# Redesigning a minibinder for a Pelagibacterium response regulator

The target is a response regulator from Pelagibacterium.

Target sequence: MPRQYEDPTRECILVAEDEYLIALGLRQAVLDHGARPIGPFAQVDEALAVLDGRQRVDGAILDINIAGRPVFPVARRLEELGVTFVFATGYDHWTIPRGHAGVERFEKPIDPHAVVSGLLAQLRACAPRGAERERPA

Starting binder sequence: SERERKRLEAKIKLNEGPLKVFKKDPEKHGGEKHIRLLERRLRELERGNIKAIKKANDALFEWAKKQ

Co-folded model of the target and the binder:
């Protein structure tokens, strides 16, 4: 089935979160803002597999603790790929490595719309850190 | 084990409210299959069976990927 017309370039947003109702809310907020969710993924390795594959990923929303594991391998991979991301994390403060100190962070209880709006604002501003909004063919 | 019980009780409380809301209008919240999966997860949380909770959680994430 062909996709809905008029939306061929919607941002593809990866969601890595292991708490189902939070993940569901983030997924819905991505949809409500006109973007396409990838996931949500409850395991670090699932997110890494997508990033090492052929799926386009324009941005990401990452919980710092996913199923008891730190998300930082995913964050490092996203940085290598030039993909903008934000953290959506619990009340516990895990120490964020200094290399990610500049990454925008939203603390739980989160407003999923605020998280998605913040990420999309970064993507749509064509930040100098990012590659072109439309990736080369 | 008491810490595990407290965490399960917190998860139960976090899920009861949203599920009650979802059940009032299932069509807006993924349909009856989604609601049944959420109810299953909540029941397993109440029973405290860790393996069954994981299985129910996995089923929910698999359902979400198809949406």
């Amino acid at each position: 089935m062909p996709r809905q017309y008029e939306d061929p370039t919607r941002e593809c947003i990866l969601v890595a979160e292991d708490e189902y109702l939070i993940a569901l809310g983030l997924r819905q907020a991505v949809l409500d803002h006109g973007a396409r969710p990838i996931g949500p993924f409850a395991q670090v390795d699932e997110a890494l597999a997508v990033l090492d594959g052929r799926q386009r990923v324009d941005g990401a929303i990452l919980d710092i603790n996913i199923a008891g594991r730190p998300v930082f391998p995913v964050a490092r991979r996203l940085e290598e790929l030039g993909v903008t991301f934000v953290f959506a994390t619990g009340y516990d403060h895990w120490t964020i490595p200094r290399g990610h100190a500049g990454v925008e962070r939203f603390e739980k209880p989160i407003d999923p719309h605020a998280v998605v709006s913040g990420l999309l604002a970064q993507l749509r501003a064509c930040a100098p850190r990012g590659a072109e909004r439309e990736r080369p063919a | 084990s008491e810490r595990e019980r407290k965490r399960l009780e917190a998860k139960i409380k976090l899920n009861e409210g949203p599920l009650k809301v979802f059940k009032k209008d299932p069509e807006k919240h993924g349909g009856e299959k989604h609601i049944r999966l959420l109810e299953r997860r909540l029941r397993e949380l109440e029973r405290g069976n860790i393996k069954a909770i994981k299985k129910a959680n996995d089923a929910l994430f698999e359902w979400a990927k198809k949406q």

All structures and outcomes described here are computed, and none is measured by experiment.

## Design 1: L60F

With L60F in the binder's third helix, the variant is predicted to associate far less readily than the running best, which for now is the starting design. The original leucine rests against target Y20, whereas with phenylalanine the binder has no reliable placement on the target. A rigid aromatic ring probably does not fit the space beside that tyrosine. L60 stays.

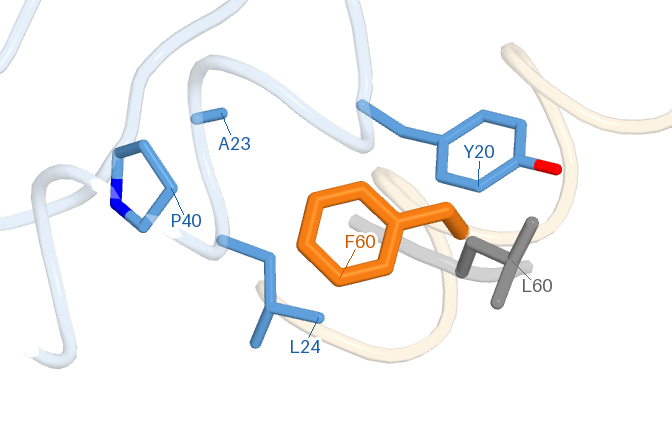
L60F beside target Y20, A23, L24 and P40, with the old side chain in gray, the new one in orange and target residues in blue. Each close-up shows one of several predicted models, with close polar atoms joined by dashes; the text follows the consensus of the predictions, so the two can differ.

## Design 2: L60Y and F61Y

For the adjacent helix 3 replacements L60Y and F61Y, predicted affinity is severely compromised. In the running best, binder L60 meets target Y20, and binder F61 nestles among target D18, Y20, A23, P40 and A42. The variant has no trustworthy bound arrangement. Another ring at position 60 may be enough to explain this, although burying a hydroxyl at 61 could also be costly. Neither replacement is kept.

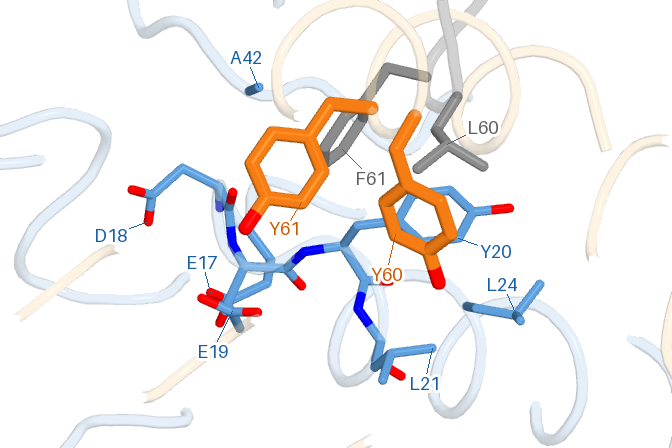
L60Y and F61Y laid onto the earlier design's pose, near target D18, Y20, L24 and A42.

## Design 3: L38I and F61E

Introducing L38I in helix 2 and F61E in helix 3 sharply lowers the predicted affinity. Both original side chains lie against target Y20, and after the change no dependable binding mode emerges. Glutamate is the likelier culprit, since it brings negative charge into a partly nonpolar site beside target D18, but the altered branching at binder position 38 could contribute. Both are dropped.

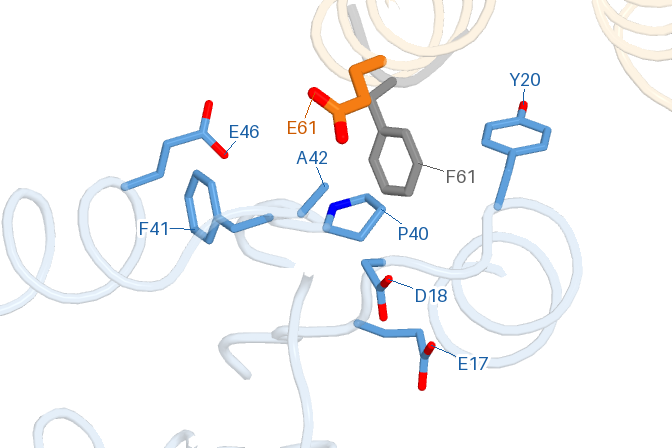
F61E superposed on the earlier design's pose, among target D18, Y20, P40, A42 and E46.

## Design 4: F61I

The helix 3 variant F61I is expected to associate less readily than the running best. Phenylalanine spans the site from target D18 and Y20 across to P40 and A42, while isoleucine only grazes Y20 and A42. Hydrophobicity alone seems insufficient here, and the reach and flat face of the ring probably matter. The binder keeps F61.

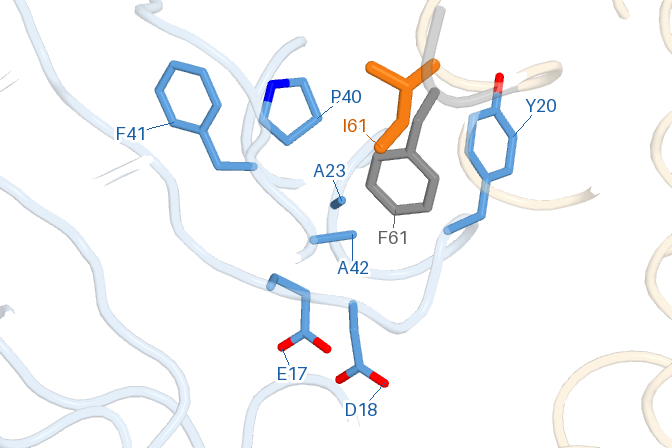
F61I with target D18, Y20, A23, P40 and A42 around it.

## Design 5: H34G and R41Q

With H34G and R41Q together in helix 2, modelled affinity is compromised. Binder H34 leans on target Y20 and hydrogen-bonds to it, whereas glycine makes no lasting contact. Binder R41 forms a salt bridge with target E19, which the neutral glutamine merely brushes.

The binder also shifts: its F61 gains target E19 and loses A23, and its A64 settles against target Y20. These gains apparently fail to repay the lost polar interactions, though the cost cannot be divided between the replacements. H34 and R41 remain.

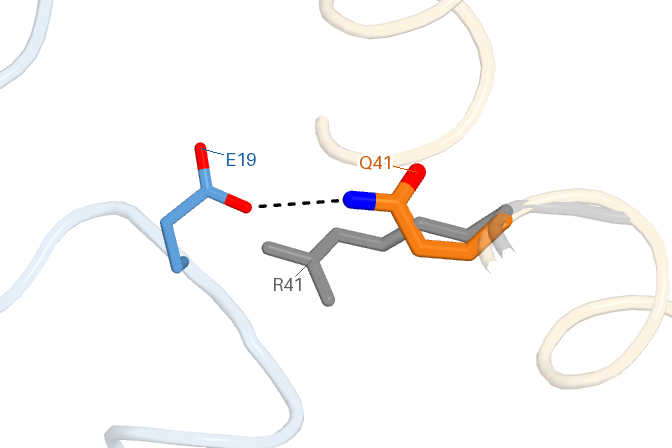
R41Q and target E19, with the old binder laid onto the new pose.

## Design 6: L60Y and A64R

Putting L60Y and A64R into helix 3 greatly reduces the computed affinity. Beforehand, binder L60 sits on target Y20 and binder A64 just reaches target Y20 and R27. Afterwards, the binder cannot be placed with any certainty. The new arginine might be repelled by target R27, but an aromatic residue at 60 is already suspect, so this says little about position 64. The pair is discarded.

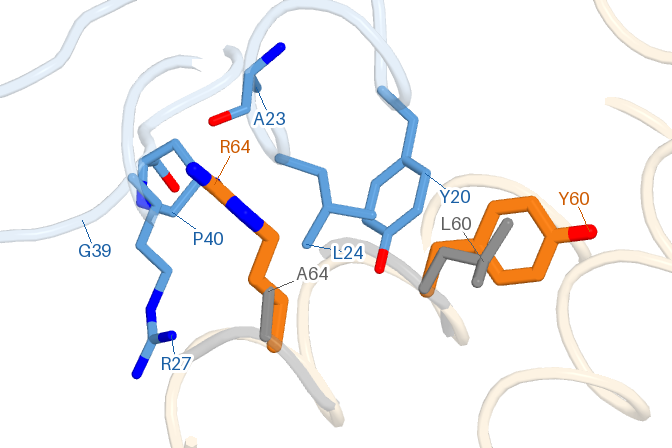
L60Y and A64R overlaid on the earlier design's pose, near target Y20, L24, R27 and P40.

## Design 7: L60Q and F61Y

The variant carrying L60Q and F61Y in helix 3 is predicted to associate much less readily than the running best. The original pair's packing around target Y20 gives way to an ill-defined complex. Glutamine offers the tyrosine less nonpolar surface than leucine does, and the added hydroxyl at 61 may crowd the site near target D18 and A42. Either could be responsible, and neither is carried forward.

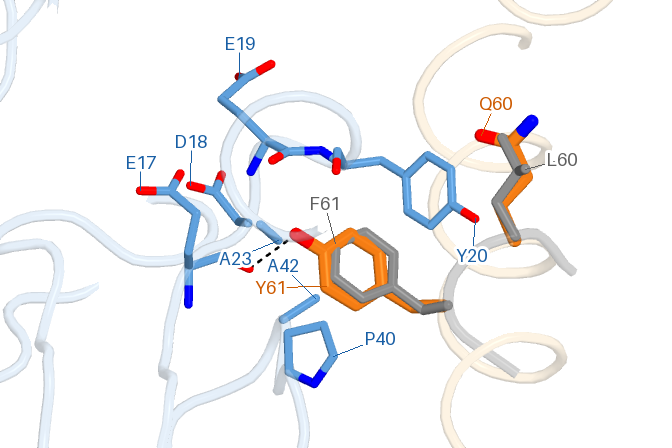
L60Q and F61Y alongside target D18, Y20, A23, P40 and A42.

## Design 8: N15M and P18N

For N15M and P18N in helix 1, predicted affinity is essentially unaltered. Both original residues lie against target L21. The new N18 keeps that contact, while M15 only skims it. Farther away, binder A64 gains target P40 and binder K65 gains target G39. This part of helix 1 looks more tolerant than positions 60 and 61, although opposing effects could be cancelling. The starting design remains the running best.

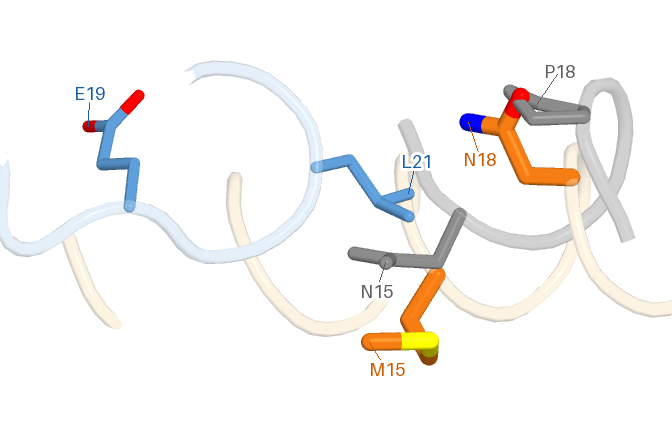
N15M and P18N next to target E19 and L21.

## Design 9: H34N and A64E

Introducing H34N in helix 2 and A64E in helix 3 lowers the expected affinity by a wide margin. Binder H34 originally hydrogen-bonds to target Y20, and binder A64 lightly touches target Y20 and R27. One might imagine glutamate pairing with that arginine, but no convincing complex forms in the model. The shorter asparagine may miss the tyrosine, or a carboxylate may sit poorly beside its ring. Both replacements are set aside.

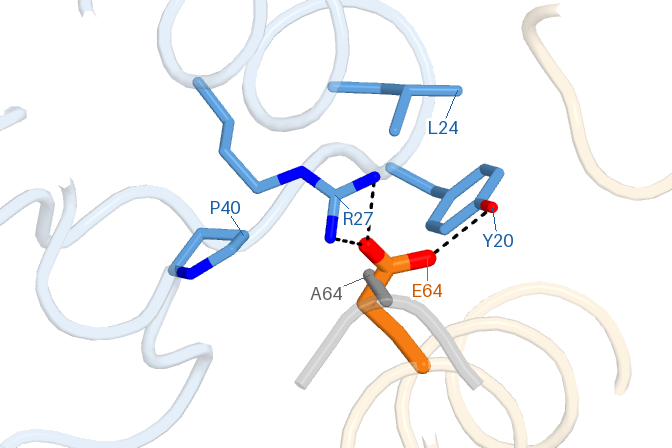
A64E facing target Y20, L24, R27 and P40.

## Design 10: N15L and F61R

With N15L in helix 1 and F61R in helix 3, the binder is modelled as associating far less readily. The running best has its N15 against target L21 and its F61 between target Y20, P40 and A42, but the variant's position is too uncertain to assign contacts. Even with acidic target residues nearby, a flexible, charged arginine is probably a poor substitute for the ring. The leucine's own effect is unknown, and neither is retained.

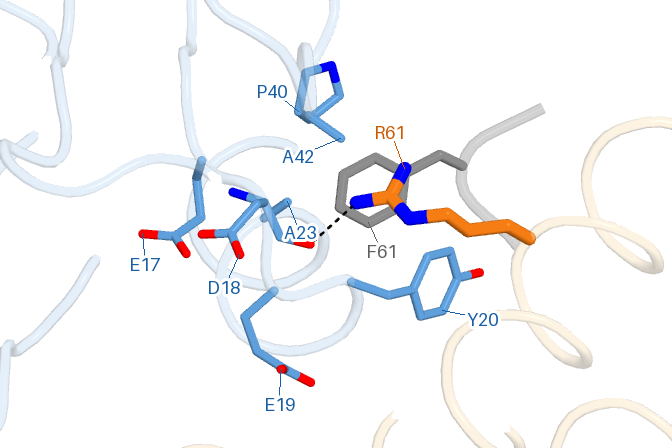
F61R amid target D18, E19, Y20, P40 and A42.

## Design 11: L60I

For L60I in helix 3, computed affinity is about the same. Isoleucine lies against target Y20 as leucine does, and binder F22 picks up a contact with target L21. Set beside L60F, this suggests that position 60 accepts different branching provided the side chain stays aliphatic and similar in size. With no clear gain, L60 stays.

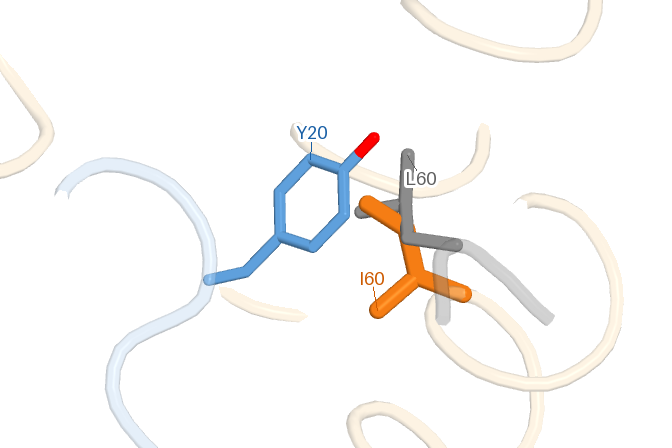
L60I against target Y20.

## Design 12: A64L

Introducing A64L into helix 3 raises the binder's predicted affinity. Alanine scarcely reaches target Y20 and R27, whereas leucine packs against both and extends to target P40. It appears to fill a gap bounded by the tyrosine ring, the proline and the arginine's aliphatic stem. Arginine and glutamate also add length here, but they are charged and were tried only alongside other replacements. A64L is carried forward in the new running best.

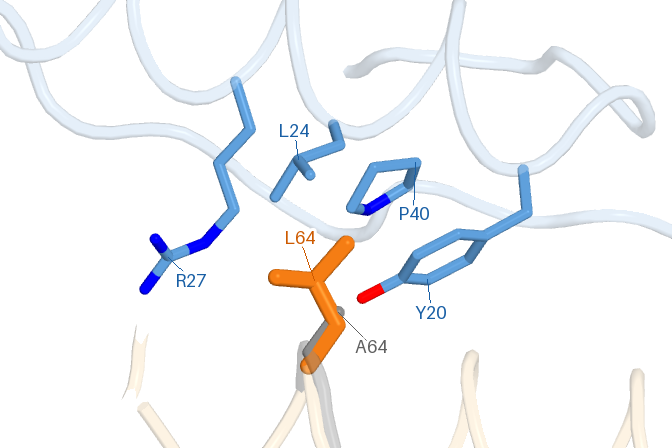
A64L among target Y20, L24, R27 and P40.

## Design 13: N15G and P18F

Adding N15G and P18F in helix 1 gives a variant predicted to associate more readily than the running best. Binder P18 contacts target L21, and phenylalanine covers target L24 as well. Glycine gives up most of binder N15's contact with L21, but binder L14 and R41 now pack against that target leucine, and binder K11 against target E19.

Removing the side chain at 15 may let the helix lie closer, while replacing proline adds nonpolar surface and restores a backbone amide hydrogen. The credit belongs to the pair, and both join A64L in the running best.

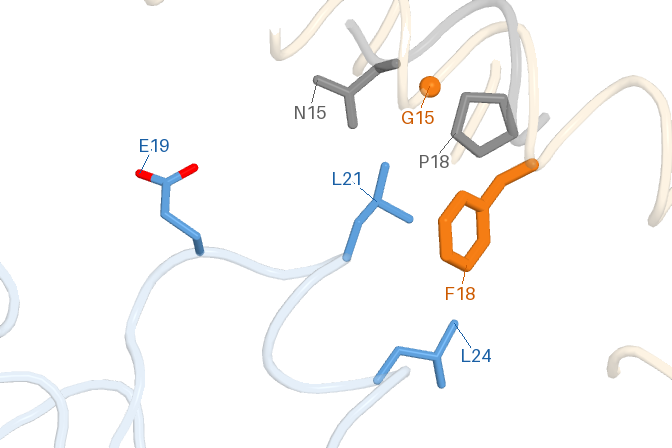
N15G and P18F beside target E19, L21 and L24.

## Design 14: F18I

With F18I in helix 1, expected affinity is more or less unchanged. Isoleucine holds on to target L21 but loses the ring's contact with target L24. That contact therefore seems dispensable, and position 18, unlike position 61, shows no particular need for an aromatic side chain. The running best keeps F18.

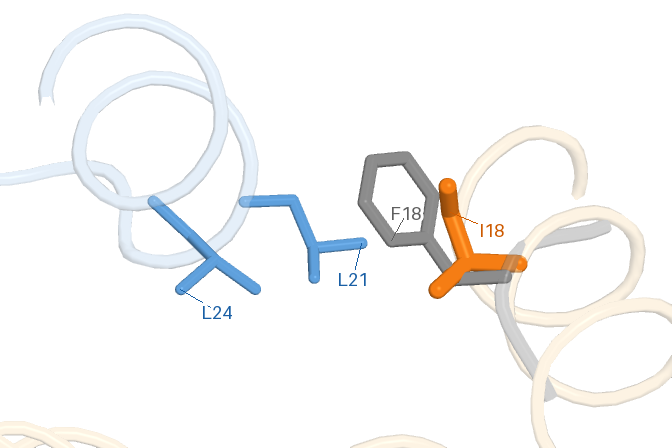
F18I with target L21 and L24.

## Design 15: R7P and L60E

Bringing R7P into helix 1 and L60E into helix 3 lowers the modelled affinity steeply. The local contacts hardly explain it: proline grazes target Y91 as arginine does, and glutamate still lies on target Y20. Elsewhere, binder L14 and R41 lose target L21, binder L14 and F18 gain target I22, and F18 also reaches target P112. Proline may distort the helix, and partly burying a charge at 60 may be expensive. Both are rejected.

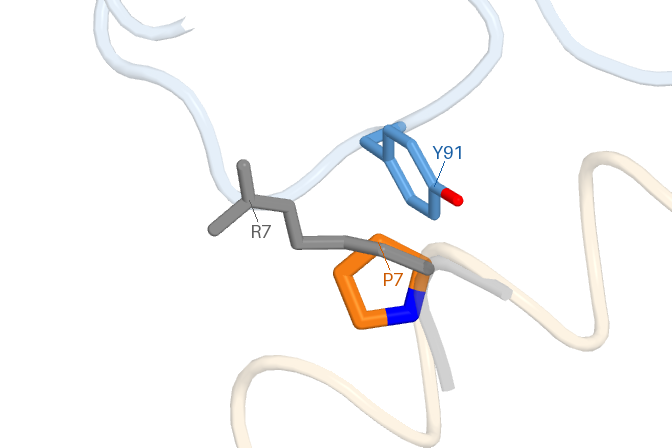
R7P near target Y91, with the old binder superposed on the new pose.

## Design 16: G15S

The helix 1 variant G15S is computed to associate less readily than the running best. Glycine and serine each make only glancing contact with target L21, and binder H34 gains target L24, so the contacts offer no clear cause. Perhaps even a small polar side chain hinders the approach of this helix. G15 is retained.

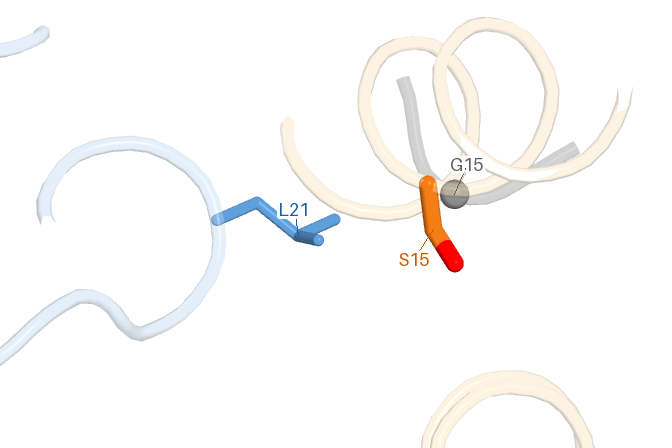
G15S next to target L21.

## Design 17: K11T and G17R

For K11T and G17R in helix 1, predicted affinity is improved. Binder K11 has a salt bridge with target E19. Threonine gives that up, but still packs against E19 and adds target L21. Binder position 17 makes no persistent target contact as either glycine or arginine.

The early part of the helix now engages the target's loops, with binder R7 against target G90 and K108 and binder A10 against target P109. In exchange, binder L14 and F18 leave target L21, and binder L64 leaves target R27. The shorter threonine may allow this reseating, while arginine may stabilize the helix relative to glycine. Their effects are not separated, and both enter the running best.

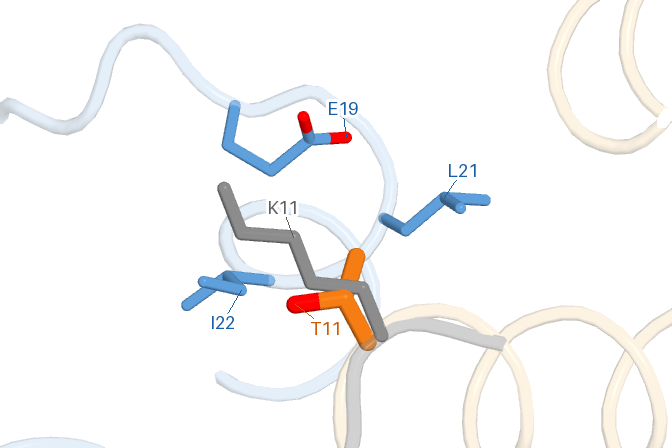
K11T with target E19, L21 and I22, the old binder overlaid on the new pose.

## Design 18: A10R

Introducing A10R into helix 1 lowers the predicted affinity. Alanine fits against target P109, whereas arginine lies on target Y91. Binder R7 loses target G90 and K108, and binder T11 loses target E19. Binder L14 and F18 return to target L21 and binder H34 packs against target Y20, apparently without making up the difference. The long side chain probably pushes this end of the helix out of its seat. A10 stays.

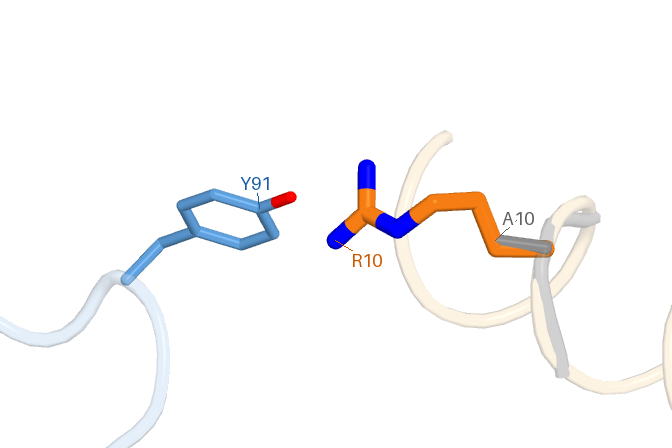
A10R and target Y91, with the old binder laid onto the new pose.

## The overall best design

Design 17 is the overall best, carrying K11T, N15G, G17R, P18F and A64L. It is predicted to bind far better than the starting design, and its interface is modelled with confidence.

Final binder sequence: SERERKRLEATIKLGERFLKVFKKDPEKHGGEKHIRLLERRLRELERGNIKAIKKANDALFEWLKKQ

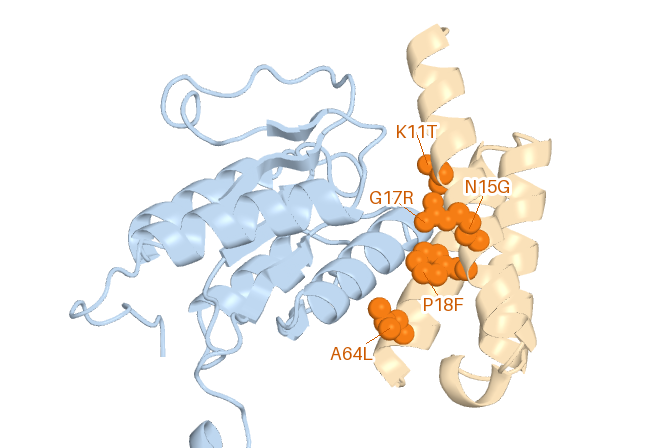
The whole final complex, with the target in pale blue, the binder in pale orange and the side chains that differ from the start as orange spheres.

## What this target wants from a binder

The predictions favor a binder that encloses target Y20, using L38, L60, F61 and L64 for packing and H34 for a hydrogen bond. Phenylalanine does best of the residues tried at 61, where it also reaches target D18, E19, P40 and A42. Position 60 suits leucine or isoleucine, and position 64 prefers leucine to alanine. Around this core, binder N57 hydrogen-bonds to the backbone of target D18 and Y20, binder R41 pairs with target E19, and binder K65 pairs with target E46, although none of these polar links is tested alone.

Along helix 1, the predictions favor compact residues: A10 against target P109, T11 against target E19 and L21, and glycine at 15. T11 is supported only in combination with binder R17, which makes no steady contact with the target. Binder F18 and F22 cover target L24, with F18 extending to target G25 and Q28, though isoleucine serves about as well at 18 where it is tried.

The clearest things to avoid in the binder are phenylalanine at 60, isoleucine in place of the ring at 61, serine at 15 and arginine at 10. Polar or charged residues at 60, 61 and 64, proline at 7, and the joint loss of H34 and R41 also look unfavorable, but that evidence comes only from paired replacements.